The target was a ChrR-like cupin domain-containing protein from Pseudomonadota, with this sequence: MMTAIDRQHSGSHRIDTTLNDWQETGSPGFWMKPIFKDSQTGVSTALMKIDPGAYTPDHAHDQLEEIYVLDGDFYDAEHSYGPGHYCQRAIGAMHEAGSKGGCTMLLMYRR

The starting design was a 69-residue minibinder: QPLTREEYERMAEALKREDPALYEAVREAQRRYSGRGLLAVMEEKFPDYADRFEAFNERHPGFSYFNLI

Predicted complex (target, then binder):
Amino acid sequence: MMTAIDRQHSGSHRIDTTLNDWQETGSPGFWMKPIFKDSQTGVSTALMKIDPGAYTPDHAHDQLEEIYVLDGDFYDAEHSYGPGHYCQRAIGAMHEAGSKGGCTMLLMYRR
Amino acid sequence: QPLTREEYERMAEALKREDPALYEAVREAQRRYSGRGLLAVMEEKFPDYADRFEAFNERHPGFSYFNLI
Repeated sequence: MMTAIDRQHSGSHRIDTTLNDWQETGSPGFWMKPIFKDSQTGVSTALMKIDPGAYTPDHAHDQLEEIYVLDGDFYDAEHSYGPGHYCQRAIGAMHEAGSKGGCTMLLMYRR
Repeated sequence: QPLTREEYERMAEALKREDPALYEAVREAQRRYSGRGLLAVMEEKFPDYADRFEAFNERHPGFSYFNLI
């Protein structure tokens, strides 16, 4: 199993996430493939997959959250997001999320 | 066993009714400790509530399975 890229590596890096397995997140129907993690700042990038019908209740993050939809769609209380759509959540913004038909996305946390 | 929105709402309302203080601790966990499993957060950050949370989960199987993502 390939681990996420760590900030202490220099230069350019290539990974092929199609070679990695989806990892359980502990929330049924939410799966993750880590890509990058800066353990000092908590900045990170991962793929997330949401199974059809999965739902996560209201929560907030202590980092800026950015989401770019690759396939399928997900919803929150205000919008539905499909391929090519981008969602940004400010630090502390409470949100729920779910997907009726399933979804894959690029998930990023920034300072 | 994916948690549905309707299942969450029923269980959250039951928690609020049965143990309002525990409900507020769970809401605080939802606000502050995303990216982790709810049971693990309750055990580590809210230890005074951990036994009550586990007792609630015995009555309502499945509530502790979602992560705060």

The site on the target combined strand residues, including F30, M48, Y55 and T56, with loops spanning T25–G29, P57–H61 and M94–E96. The binder's N-terminal loop and first helix lay near target P28 and Y55, its second helix faced target D58 and M94, and its C-terminal tail reached toward target S27 and F30.

All structures and outcomes here were computed, not measured. Each trial mutated the binder and was compared with the best design so far, the incumbent.

## Trial 1

Q1→D/R5→N was a predicted loss. Q1 had grazed target P28, while R5, in the first helix, had rested on target Y55 and formed a salt bridge with E96. The variant could not be placed reliably on the target, so its contacts were unknown, and neither mutation could be singled out.

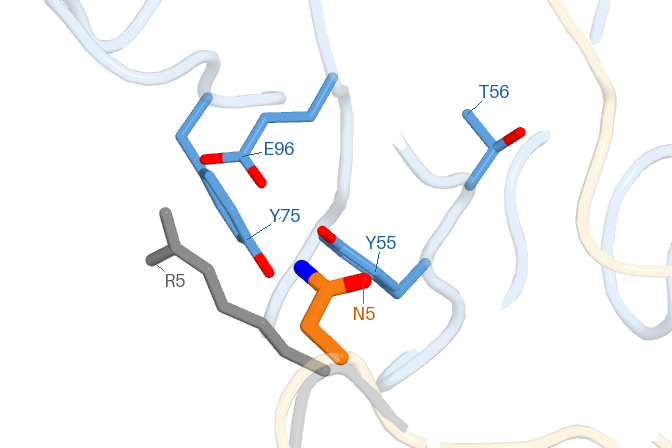
R5→N overlaid on the earlier pose near target Y55, T56, Y75 and E96, with the old side chain gray, the new one orange and target residues blue. These views use one predicted model apiece and draw its polar contacts as dashes; the text counts only contacts that most of the models share.

## Trial 2

R5→M/Y8→F also came out behind in the prediction. Methionine removed the charge facing target E96, and phenylalanine removed the hydroxyl from a ring that had lain against target Y55 and P57. No dependable pose emerged to show which mattered.

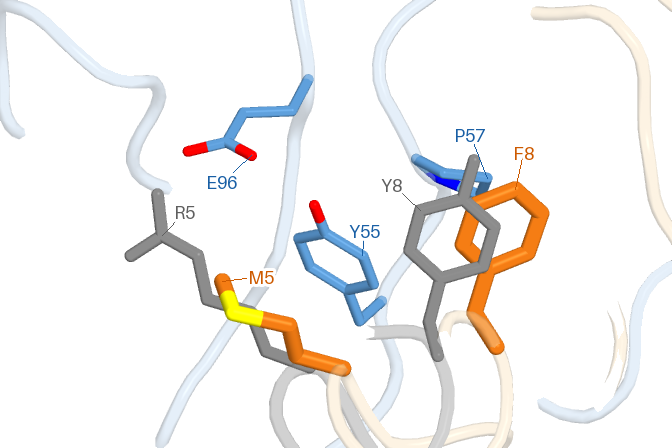
R5→M/Y8→F with target Y55, P57 and E96.

## Trial 3

Y8→L alone was expected to hurt. A branched leucine may have covered target Y55 and P57 less well than a flat aromatic ring, although the variant's placement was too uncertain to confirm this.

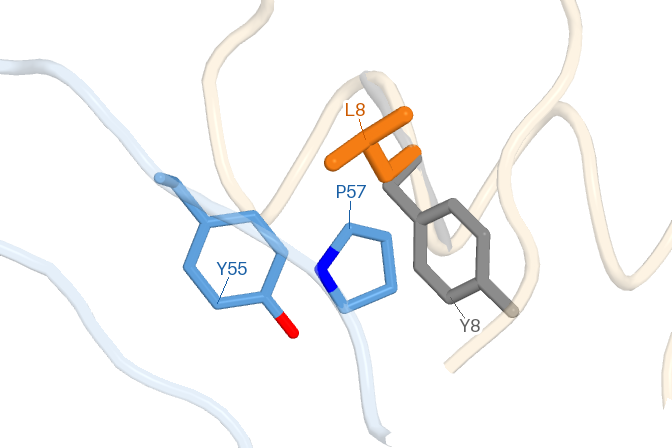
Y8→L overlaid on the earlier pose beside target Y55 and P57.

## Trial 4

Q1→Y/F66→I gave a predicted loss. It put a ring at the binder's N-terminus, near target P28, and removed one from the tail, where F66 had touched target P57. The resulting pose was unreliable and offered no explanation.

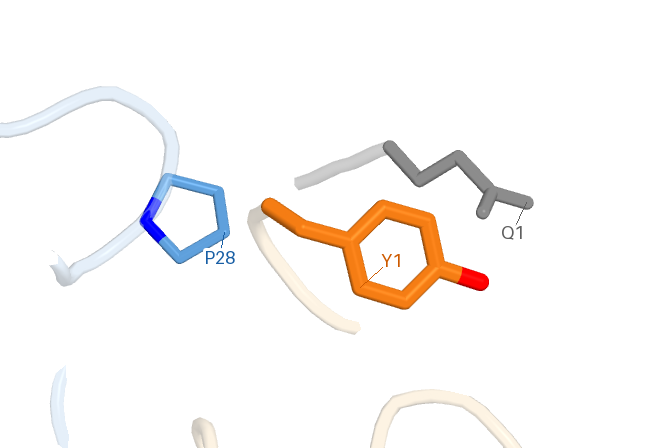
Q1→Y overlaid on the earlier pose near target P28.

## Trial 5

With L3→E/Y8→L, the design fell behind in the prediction. L3 had brushed target P28 and G53–Y55, and the new contacts could not be established. Since Y8→L had already lost alone, this said little about glutamate at position 3.

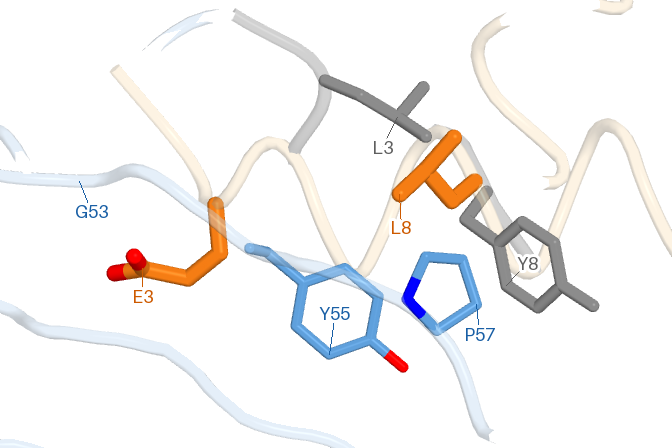
L3→E/Y8→L overlaid on the earlier pose near target G53, Y55 and P57.

## Trial 6

L3→V was expected to hurt. Valine is shorter and branches closer to the backbone, which might have weakened an already light contact around target Y55, but no trustworthy pose supported that inference.

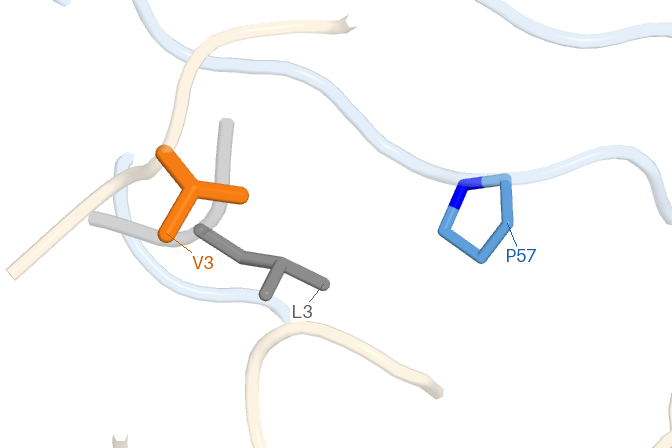
L3→V near target P57.

## Trial 7

Y8→V/I69→E came out behind in the prediction, with no settled pose. I69, the binder's last residue, had nestled against target S27, F30 and M48, a largely nonpolar spot likely to disfavor a charge. Position 8 lost its ring at the same time, however, so either mutation could have been responsible.

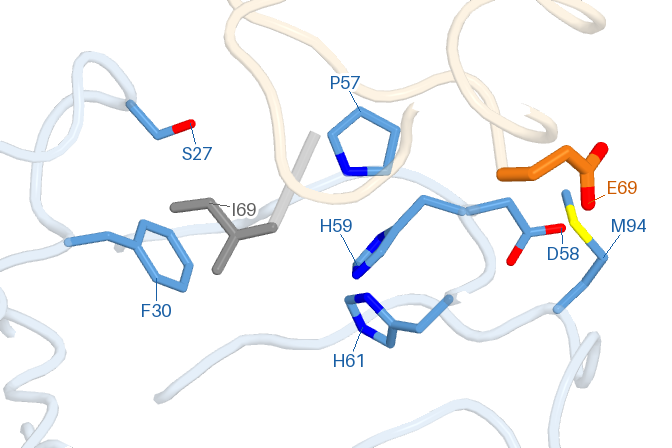
I69→E overlaid on the earlier pose among target S27, F30, H59 and H61.

## Trial 8

A predicted loss followed R31→W/N67→H. R31, in the second helix, had leaned on target M94. N67 had touched target G26 and S27 and hydrogen-bonded through its backbone to S27 and T56. Both replacements introduced rigid rings, but the model was too uncertain to show whether either fitted.

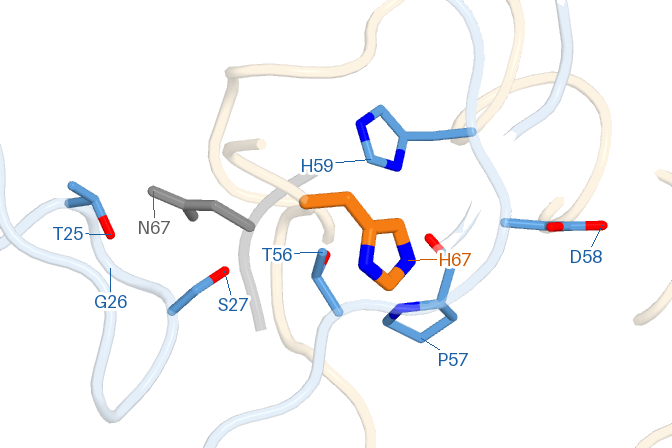
N67→H overlaid on the earlier pose between target T25–S27 and T56–H59.

## Trial 9

L3→V/I69→F was expected to hurt. Phenylalanine kept the residue facing target F30 and M48 nonpolar while enlarging it. With no reliable pose, and with L3→V already unfavorable alone, the ring's own effect remained unknown.

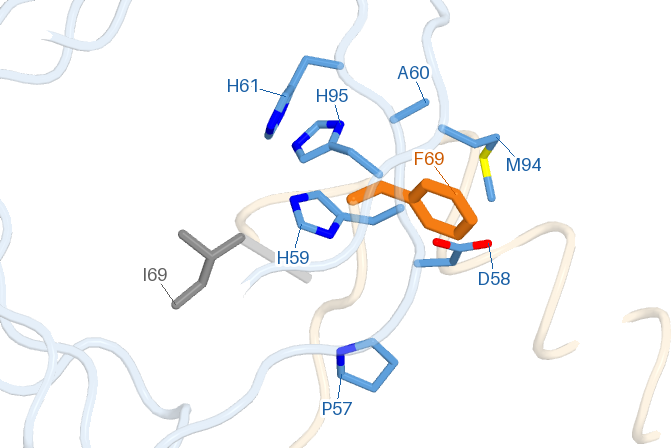
I69→F overlaid on the earlier pose near target H59, H61 and H95.

## Trial 10

L68→K left the design behind in the prediction. L68 had made only glancing contact with target S27 and H59. A charged, flexible lysine may have suited this part of the tail poorly, though its position could not be resolved.

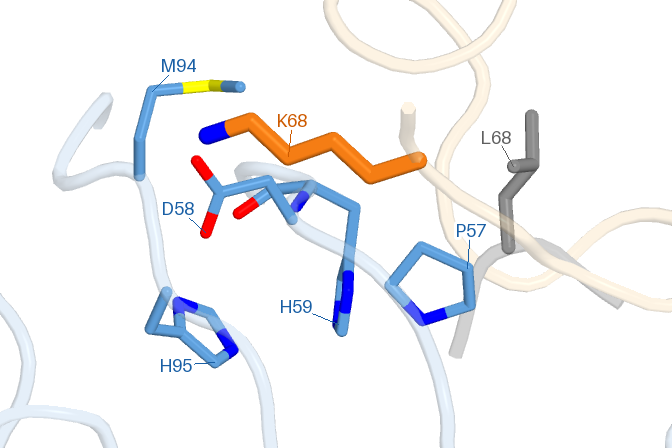
L68→K overlaid on the earlier pose near target D58, H59 and M94.

## Trial 11

T4→L was a predicted loss. T4 sat just before the first helix and skimmed target Y55. Threonine often caps the start of a helix, which leucine's side chain cannot do, but without a credible pose that remained a guess. The starting design was still the incumbent.

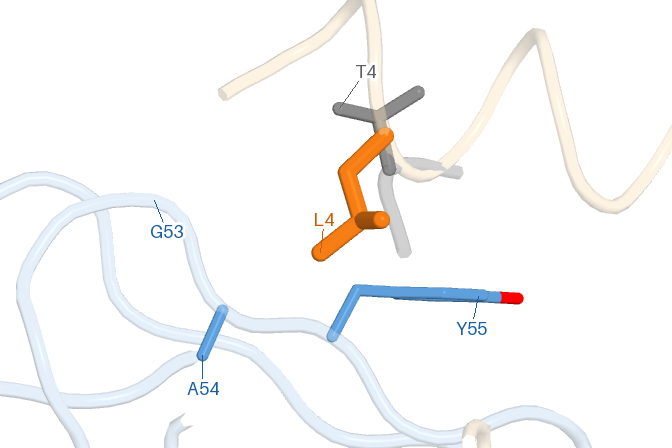
T4→L overlaid on the earlier pose beside target G53, A54 and Y55.

## Trial 12

N67→S/L68→P brought a predicted gain and became the incumbent. S67 hydrogen-bonded to target T56 and lay against H59, giving up the asparagine's contacts with target G26 and S27. Where L68 had hardly engaged, P68 fitted against target T25, S27, F30 and M48. Proline restricts the backbone and offers a compact nonpolar ring, so it plausibly helped seat the tail.

Elsewhere, binder L3 gained a backbone hydrogen bond with target Y55, and binder F66 left target P57 and bonded through its backbone to S27. Binder S34 lost its hydrogen bond to target H61. This trial alone could not divide the credit between the mutations.

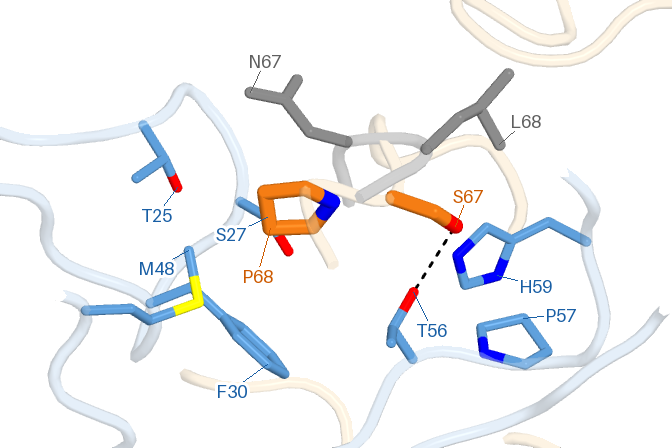
N67→S/L68→P with target T25, S27, F30, M48, T56 and H59.

## Trial 13

The reversion S67→N came out behind in the prediction, so serine stayed. Asparagine kept the hydrogen bond to target T56 and the contact with H59, so local contacts did not explain the difference. Farther away, binder P2 lost target P28 and binder R5 lost target Y75, perhaps reflecting a shift of the whole binder.

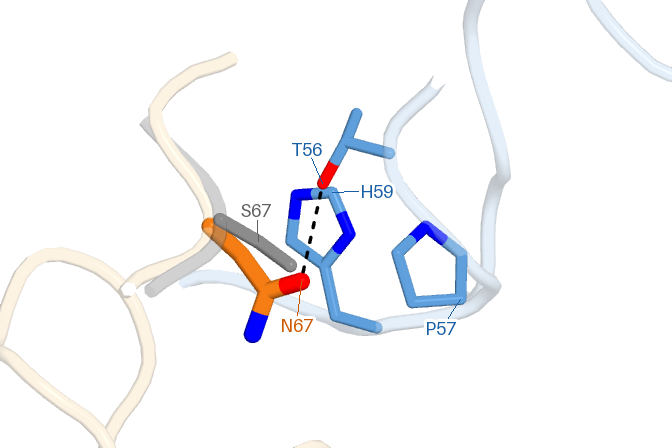
S67→N with target T56, P57 and H59.

## Trial 14

F66→P was expected to help, and it was carried forward. P66 retained the backbone hydrogen bond to target S27 and added contact with G26. Glycine has no side chain, so a small ring can approach it closely. Another proline may also have stiffened the tail in a useful shape.

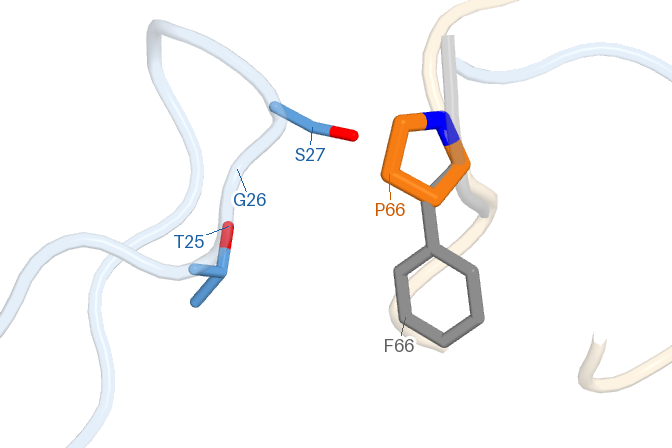
F66→P against target T25, G26 and S27.

## Trial 15

I69→Q produced a large predicted loss. Isoleucine had sat among target F30, M48, I67 and M105, with its backbone hydrogen-bonded to target H59, H61 and H95. Glutamine lost all of these and touched target M32 and Y109 instead, while binder S67 lost its bond to target T56. A polar amide apparently could not hold this hydrophobic pocket, and the tail's hydrogen bonds went with it.

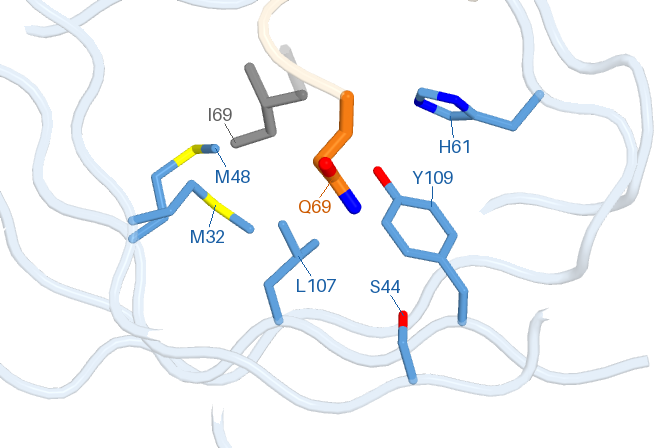
I69→Q, with the old binder overlaid on the new pose, among target M32, M48, H61, L107 and Y109.

## Trial 16

Restoring leucine with P68→L was expected to hurt, and proline remained. L68 still touched target T25, S27 and F30 and gained backbone hydrogen bonds to T56 and H59, but it lost M48. Binder S67 also lost its bond to target T56, and binder I69 traded target F30 for A97 and L107. Proline's value therefore seemed to lie partly in positioning its neighbors.

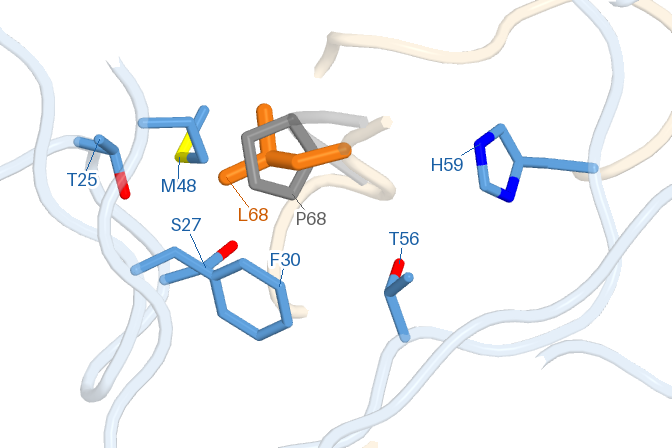
P68→L with target T25, S27, F30, M48, T56 and H59.

## Trial 17

Q30→R came out far ahead in the prediction and became the incumbent. By this stage Q30, in the second helix, only skirted target D58–A60 and M94. Arginine lay against target P57 and H59, and binder L3 also gained contact with P57. Its long chain and flat guanidinium group probably covered those rings better than glutamine could. No salt bridge appeared for R30, and the one between binder R27 and target D58 was lost, which suggested that packing mattered more than charge pairing.

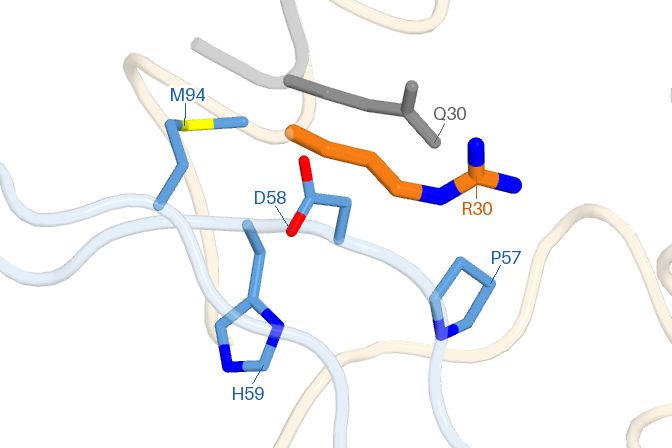
Q30→R with target P57, D58, H59 and M94.

## Trial 18

R5→V made no appreciable predicted difference, so arginine was kept. Valine still touched target Y55 but gave up Y75 and the salt bridge with E96. That bridge thus appeared dispensable in this design, as ion pairs exposed to water often are.

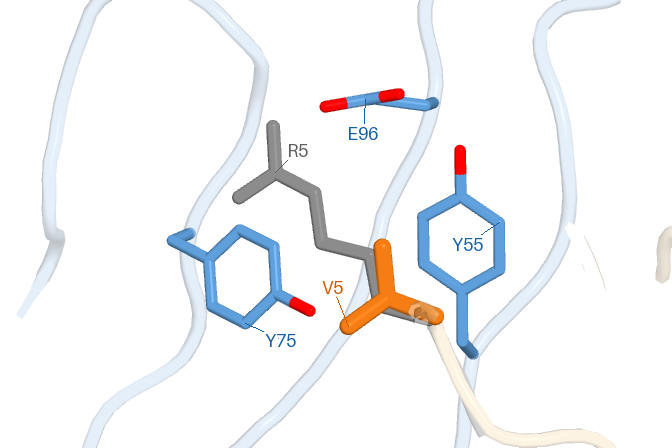
R5→V with target Y55, Y75 and E96.

## Trial 19

S67→N/I69→V finished level in the prediction, leaving the incumbent unchanged. N67 kept its contacts with target T56 and H59 and added a hydrogen bond to the backbone of P57. V69 stayed against target F30 and M48 and reached L107, but lost target I67 and M105 and the backbone bonds to H61 and H95. Valine seemed tolerable in the pocket. It may have offset the earlier cost of asparagine, but the background had changed and valine was never tried alone.

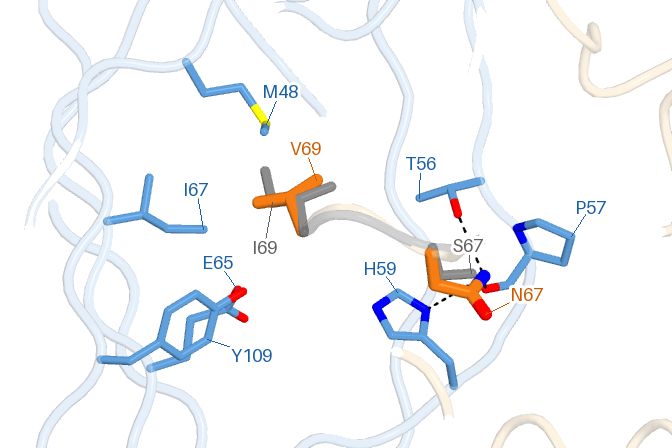
S67→N/I69→V with target M48, T56, P57, H59 and I67.

## What the target wants

The best design came from trial 17 and carried Q30→R/F66→P/N67→S/L68→P. It came out far ahead of the start in the prediction, with a confidently modelled interface: QPLTREEYERMAEALKREDPALYEAVREARRRYSGRGLLAVMEEKFPDYADRFEAFNERHPGFSYPSPI

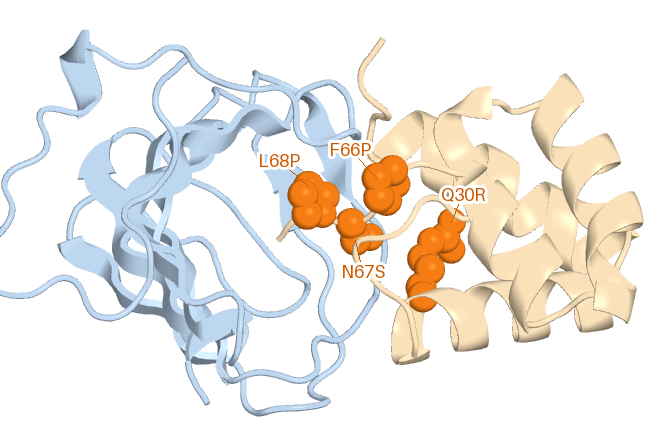
The final complex, with the target pale blue, the binder pale orange and the side chains that differ from the start as orange spheres.

The predictions favored a compact, constrained tail. At binder position 69, that meant a branched hydrophobic side chain against target F30 and M48, with its backbone bonded to the target's H59 loop. Proline was preferred at binder position 66, against target G26 and S27, and at 68, against target T25, F30 and M48. Between them, a small polar residue bonded to target T56, with serine the best-supported choice.

Beyond the tail, the predictions favored arginine at binder position 30, covering target P57 and H59. They also supported keeping L3, T4 and Y8 near target Y55, though that evidence came from variants with uncertain poses. Binder position 5 accepted valine and did not appear to need its salt bridge.

The clearest thing to avoid was a polar side chain such as glutamine at binder position 69. The predictions also disfavored replacing the proline at 68 or the aromatic ring at 8, even with hydrophobic leucine.